A tryptophan sits amid tyrosines and aspartates in a surface loop of a DUF1223 domain-containing protein from Aliiroseovarius. That loop, together with a nearby helix and further loop residues, forms the site for a 126-residue nanobody. All the structures and binding effects described here come from computation rather than experiment.

The target sequence is: MRAVLPLILICAAWFGASTATAQQRPVTVVELFTSQGCSSCPPADALLGKLAEYDDILPLALHVDYWDYIGWKDTFANAANTKRQKAYAYGFGTRSIYTPQMVIGGIDQVVGSHAVKVMDLIHRQQAKPQRVVLLTTRVGNGGQRLRIERMTHLGLPAQMLVQIVRFLPRAQVDISRGENAGLSITSTNVVTDIQSVGVWDGMEAVEFELPSPIAPDGQASAIILQAARKGGYPGEILAAIKVE

The starting nanobody, our first lead, is: QVQLVESGGGLVQAGGSLRLSCAVSGRISSDYTAGWFRQAPGKEREFVATIFWDDGMTLYADSVKGRFTISRDTAKNMVFLQMNSLKIEDTALYYCAVRDKGKRSEEDVGSYITYWGQGTQVTVSS

Predicted complex (target, then binder):
Amino acid sequence: MRAVLPLILICAAWFGASTATAQQRPVTVVELFTSQGCSSCPPADALLGKLAEYDDILPLALHVDYWDYIGWKDTFANAANTKRQKAYAYGFGTRSIYTPQMVIGGIDQVVGSHAVKVMDLIHRQQAKPQRVVLLTTRVGNGGQRLRIERMTHLGLPAQMLVQIVRFLPRAQVDISRGENAGLSITSTNVVTDIQSVGVWDGMEAVEFELPSPIAPDGQASAIILQAARKGGYPGEILAAIKVE
Amino acid sequence: QVQLVESGGGLVQAGGSLRLSCAVSGRISSDYTAGWFRQAPGKEREFVATIFWDDGMTLYADSVKGRFTISRDTAKNMVFLQMNSLKIEDTALYYCAVRDKGKRSEEDVGSYITYWGQGTQVTVSS
């Protein structure tokens, strides 16, 4: 006698289990190094805004400070963003930086206005197997805890940085001087801060207590797990999630 | 006081090369950039190239990438611009500039002081 009823119940249980993991959707990180004073940057800024329409992409605008001398001080410029761009350049083995530059998944770079190449690199990142999972849970005092777990036996970097990125979802500035005089520029996901939370060696699952609140009012946040190259330079982004 | 003296300008045929030099004197912090800007008649001053003094990282305007090379000699406090494959559109007064964070107060975060040279003329003929 074939027992058909137990098979149906097993399938229903599997549906229930899968709903618990859907809330930790991984995103592909795209970092645009840009400036309000950069005449070739507006098309890349616009592309970044379009990328934000995809639920599986985290586009971030990092405003550099080295264009401020042309008569327009970029209101979002931050020397830390220039330092990060230089750190990527060292990891890439290059001696020049530029805007607009997109860094995709922490390892591929492209001129930020080249939409087809940008999308190809994003798809390449998304085709990689997921090696780690990032999970957040509420704790009894209203705070959050981050848990990081290995998902595979595939190799991981010896050292990975755990970072909180804070950003303004939308910002608009009217430019009155310099190469972009007369433009109104809308910037998407303008990075205001990157905070180190800790380091992970990929061996045992680890937990980190997150700041409460995780971001100022009007800002959003994400967690990025990123390889530390030799010399401490940023490398491959292994996982990223948006956090509320 | 910071002084900047450019040299190496002149008249050159299209396709030719020139090397500009900039002597930097005076007290400058380690957290500065040095660069080249140019101004053609009737146009605004535009960025050409810059070099970060502490690590030698460079950046270029799109119009000069692959043709111009900025470099430094830290022992001599010199900044150089090697200009190859010169075009008529490169004709301009070329300025050396130094951008220095060392003069801002703690309350003036993100502000820079920029020092300019007098400029050296580059004229590219057909």

Residues are numbered sequentially along each chain, not by an antibody scheme.

The first variant is D55S, in the nanobody's CDR2 loop. Asp55 forms a salt bridge with the target's Lys86 and hydrogen bonds to its Tyr90, both on the helix. The modelled interface deteriorates sharply, and no reliable binding position emerges. Serine is short and uncharged, so it probably cannot serve both partners.

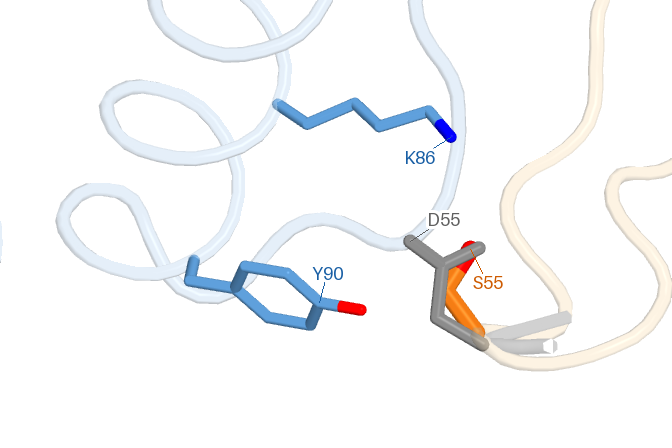
D55S laid onto the earlier design's pose near Lys86 and Tyr90, with the old side chain gray, the new one orange and target residues blue. Throughout, dashed lines are the polar contacts of just the one model drawn; a bond that most other predictions lack is treated as absent in the text.

F52N changes another CDR2 residue, a phenylalanine resting against the target's Tyr66, Thr82, Lys86 and Ile97. This variant is expected to be a much weaker binder. Its placement is uncertain, plausibly because a small amide cannot fill the space the ring occupied.

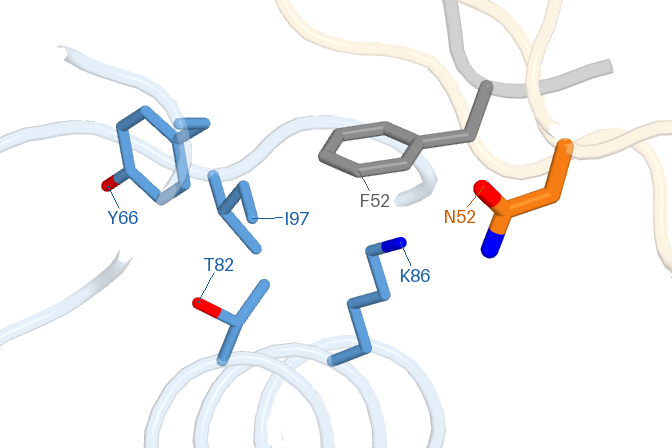
F52N with the target's Tyr66, Thr82, Lys86 and Ile97.

L59I alters the CDR2 leucine that nestles against the target's Tyr66, Trp67 and Ile97. The modelled interface improves, and this becomes the current lead. Isoleucine keeps the same partners, while the nanobody's Phe52 loses touch with Ile97. Branching closer to the backbone may suit this hydrophobic patch, though the contacts alone do not explain the gain.

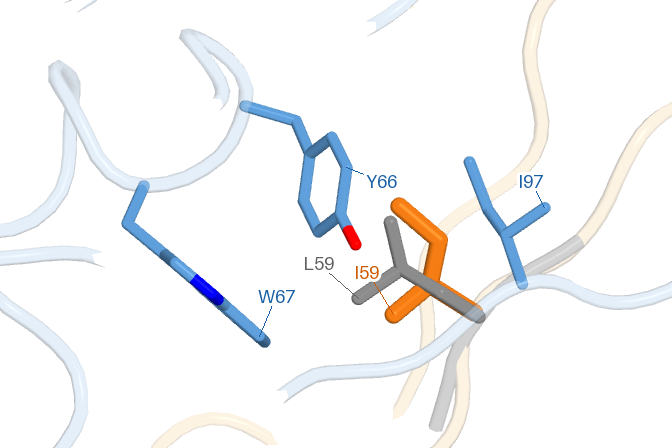
L59I with the target's Tyr66, Trp67 and Ile97.

I59K puts a lysine in place of that isoleucine, against the same patch. A far weaker binder is expected, and the variant finds no convincing pose. Burying a charge among these largely nonpolar side chains is probably costly.

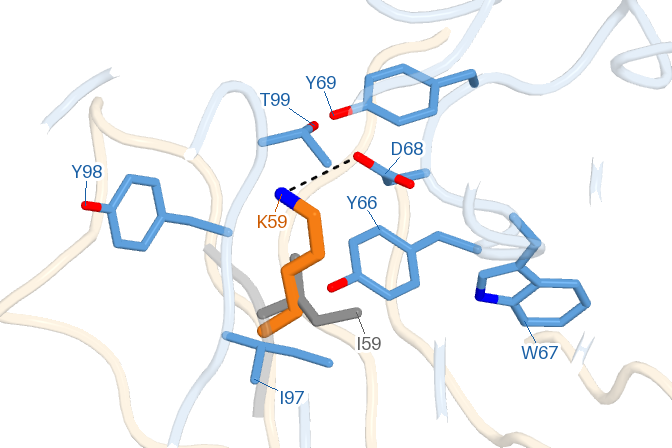
I59K with target residues including Tyr66, Trp67 and Ile97.

F52Q returns to Phe52, which in the current lead touches the target's Tyr66 and Lys86. The modelled interface deteriorates badly, leaving no dependable pose. Glutamine reaches farther than asparagine, but it too lacks a broad nonpolar face.

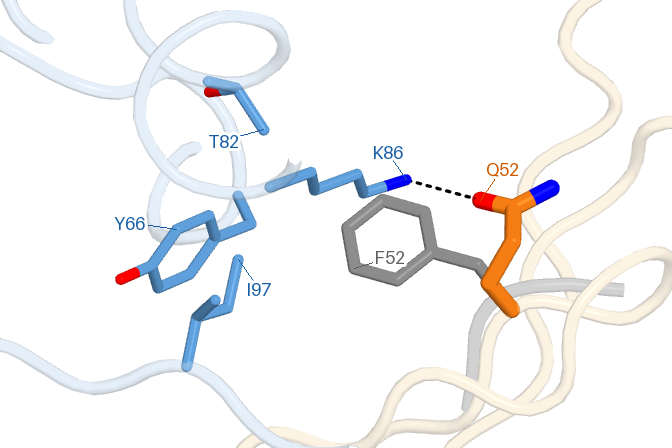
F52Q with the target's Tyr66, Thr82, Lys86 and Ile97.

With D55T, threonine replaces the aspartate that bonds to the target's Lys86 and Tyr90. The variant is expected to bind much more weakly and cannot be placed with confidence. As with serine, a hydroxyl seems a poor substitute for a carboxylate.

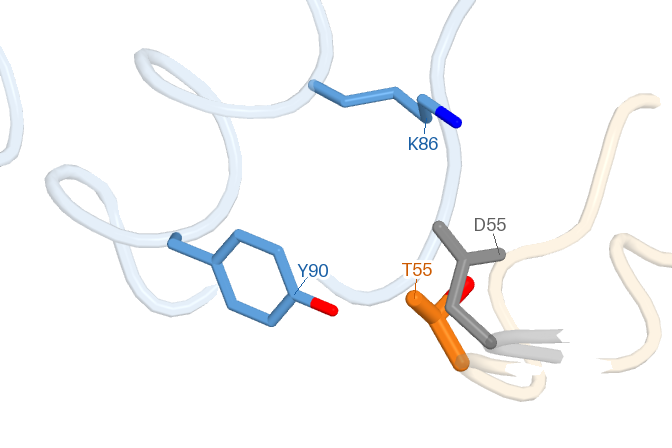
D55T with the target's Lys86 and Tyr90.

T114F moves to CDR3, where Thr114 only grazes the target's Tyr69. The modelled interface is about as good as before, so the lead stands. The new ring lies against the target's Asp68 and Tyr69. The nanobody's Thr33 and Ala97 also reach Tyr69, and its Asp54 gains a salt bridge to Lys86. Extra contacts need not add up to a better design.

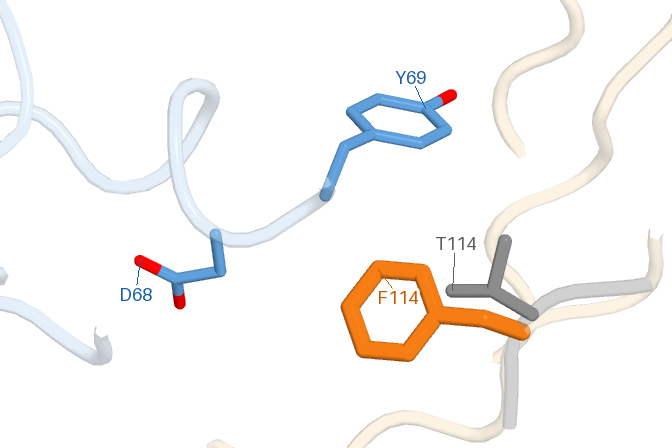
T114F with the target's Asp68 and Tyr69.

F52W enlarges the ring beside the target's Tyr66 and Lys86. Predicted binding is essentially unchanged, and phenylalanine stays. Tryptophan keeps both partners and also reaches the target's Thr82 and Ile97, suggesting that this space accepts a bigger aromatic without rewarding it.

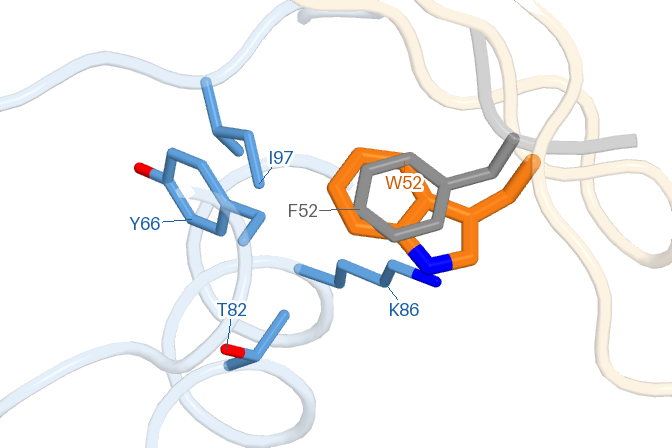
F52W with the target's Tyr66, Thr82, Lys86 and Ile97.

The next variant combines R99I and G110H in CDR3. Arg99 hydrogen bonds to the backbone of the target's Asp65 and leans on Tyr69, while Gly110 just brushes the target's Lys73. The pair is expected to make a stronger binder, and both changes enter the lead. Ile99 gives up the hydrogen bond but stays against Tyr69, and His110 settles against Lys73. A nonpolar neighbour may suit the tyrosine ring, but neither change can be credited alone.

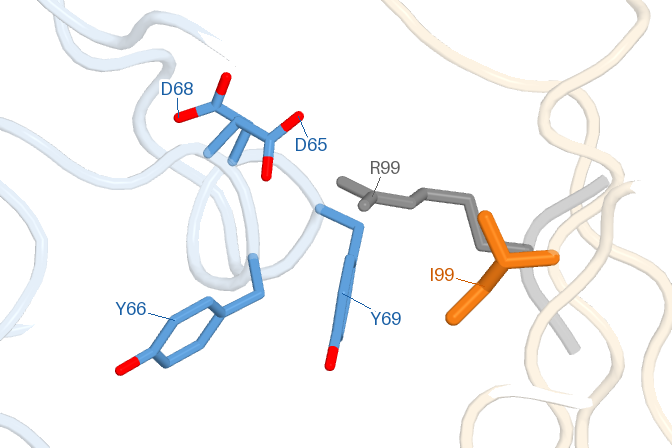
R99I with the target's Asp65, Tyr66, Asp68 and Tyr69.

D55I places a hydrophobic side chain where aspartate pairs with the target's Lys86 and Tyr90. The modelled interface deteriorates markedly. Isoleucine touches Lys86 but makes neither polar bond. The nanobody's Met57 also loses the target's Tyr90 and Arg95, although Phe52 regains Ile97. Nonpolar contact apparently cannot repay the missing charge pair.

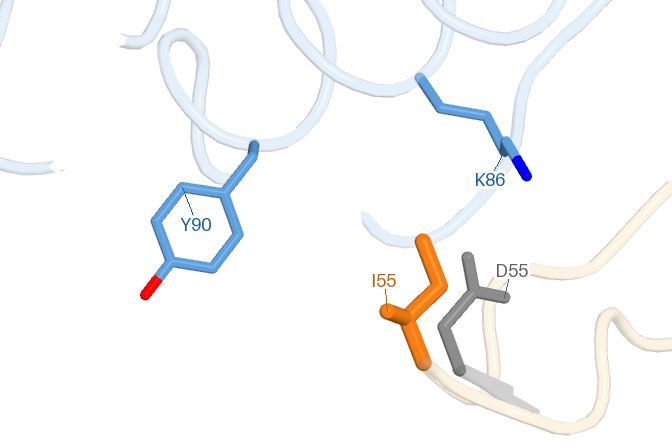
D55I with the target's Lys86 and Tyr90.

F52E and G56W arrive together in CDR2, where Phe52 lies against the target's Tyr66 and Lys86 and Gly56 skims its Arg95. The expected result is a far weaker binder. Glu52 hardly reaches Lys86, Trp56 only skims Arg95, and the nanobody's Ile59 loses Trp67. New hydrogen bonds to the target's Arg95 and Ser96 and a contact with its Tyr98 do not compensate. Losing the ring at 52 fits the earlier variants, though replacing the flexible glycine may also hurt.

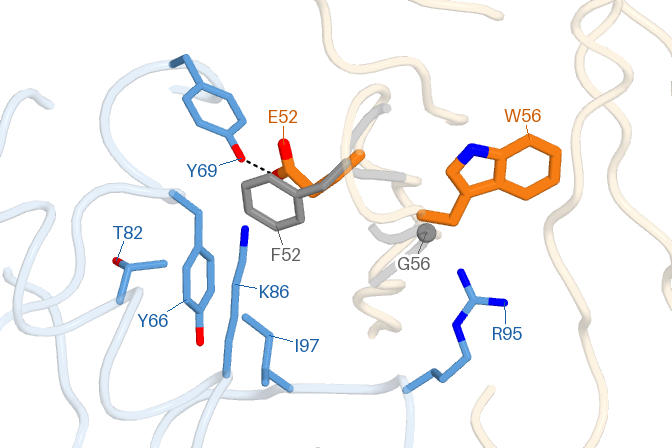
F52E and G56W with target residues including Tyr66, Lys86, Arg95 and Ile97.

D55Q offers the target's Lys86 and Tyr90 an amide in place of their carboxylate partner. Again the modelled interface deteriorates steeply. Glutamine rests against Tyr90 without either original bond, so polarity alone appears insufficient.

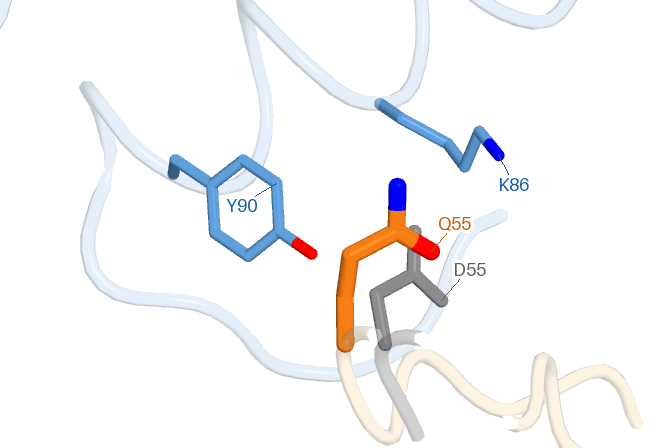
D55Q with the target's Lys86 and Tyr90.

In D55L, the aspartate bonded to the target's Lys86 and Tyr90 gives way to the similarly shaped leucine. Much weaker binding is predicted. Leucine holds no lasting contact with the target, which suggests that shape is not enough either.

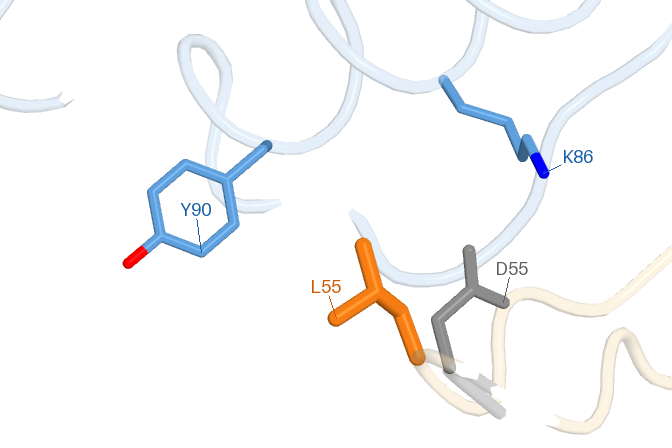
D55L with the target's Lys86 and Tyr90.

D55Y brings an aromatic ring and a hydroxyl to the aspartate's place between the target's Lys86 and Tyr90. This variant is expected to be a far weaker binder, with no trustworthy pose. Like every replacement tried here, tyrosine lacks the negative charge, and its bulk may add to the problem.

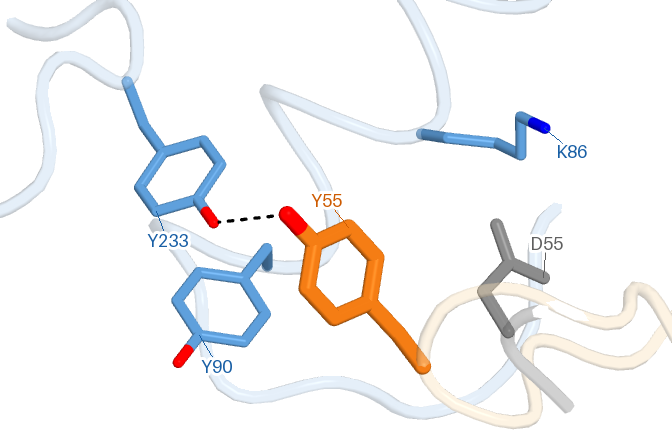
D55Y with the target's Lys86, Tyr90 and Tyr233.

S111R changes a CDR3 serine that has no consistent contact with the target. The modelled interface improves, making this the new lead. Arginine has no consistent contact either, and the neighbouring His110 loses the target's Lys73. The contacts do not explain the gain, which might reflect a shift in loop shape or overall charge.

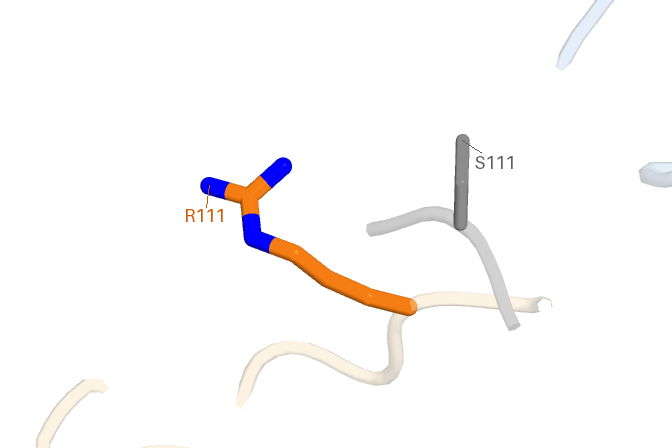
S111R, with no target residue close enough to be drawn.

That variant is the best overall, carrying L59I, R99I, G110H and S111R. It has a confidently modelled interface and is expected to be a much stronger binder than the starting nanobody.

Its sequence is: QVQLVESGGGLVQAGGSLRLSCAVSGRISSDYTAGWFRQAPGKEREFVATIFWDDGMTIYADSVKGRFTISRDTAKNMVFLQMNSLKIEDTALYYCAVIDKGKRSEEDVHRYITYWGQGTQVTVSS

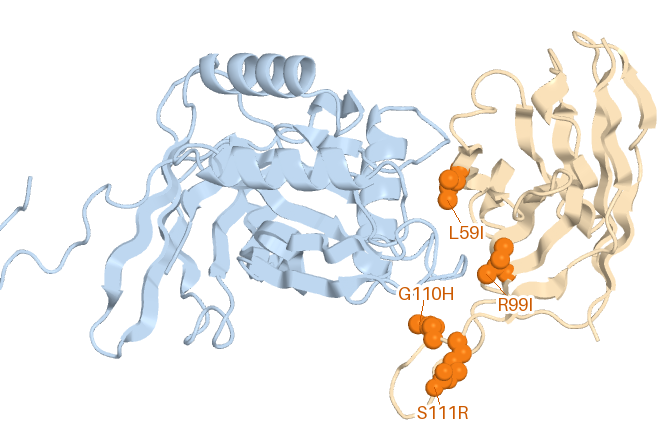
The final complex, with the target pale blue, the nanobody pale orange and side chains that differ from the start as orange spheres.

For this target, the predictions favor a binder anchored by CDR2. Position 55 wants aspartate, pairing with the target's Lys86 and Tyr90, although glutamate was never tried. Position 52 wants an aromatic ring against Tyr66 and Lys86, either phenylalanine or tryptophan. Position 59 wants a branched hydrophobic side chain, preferably isoleucine, against Tyr66, Trp67 and Ile97.

Several residues that were never varied support this core. The nanobody's Met57 lies between the helix and the target's Arg95 to Ile97 stretch, Thr58 hydrogen bonds along that stretch, and the framework's Phe37 and Phe47 cover the target's Trp67, Tyr69 and Ile70. In CDR3, Ile99 and Tyr112 meet the target's Tyr69, while Lys101 forms a salt bridge with its Asp65.

The predictions leave room to explore CDR3, favoring Ile99 with His110, and Arg111. They argue against neutral replacements at 55, small or polar nonaromatic side chains at 52, and a lysine at 59.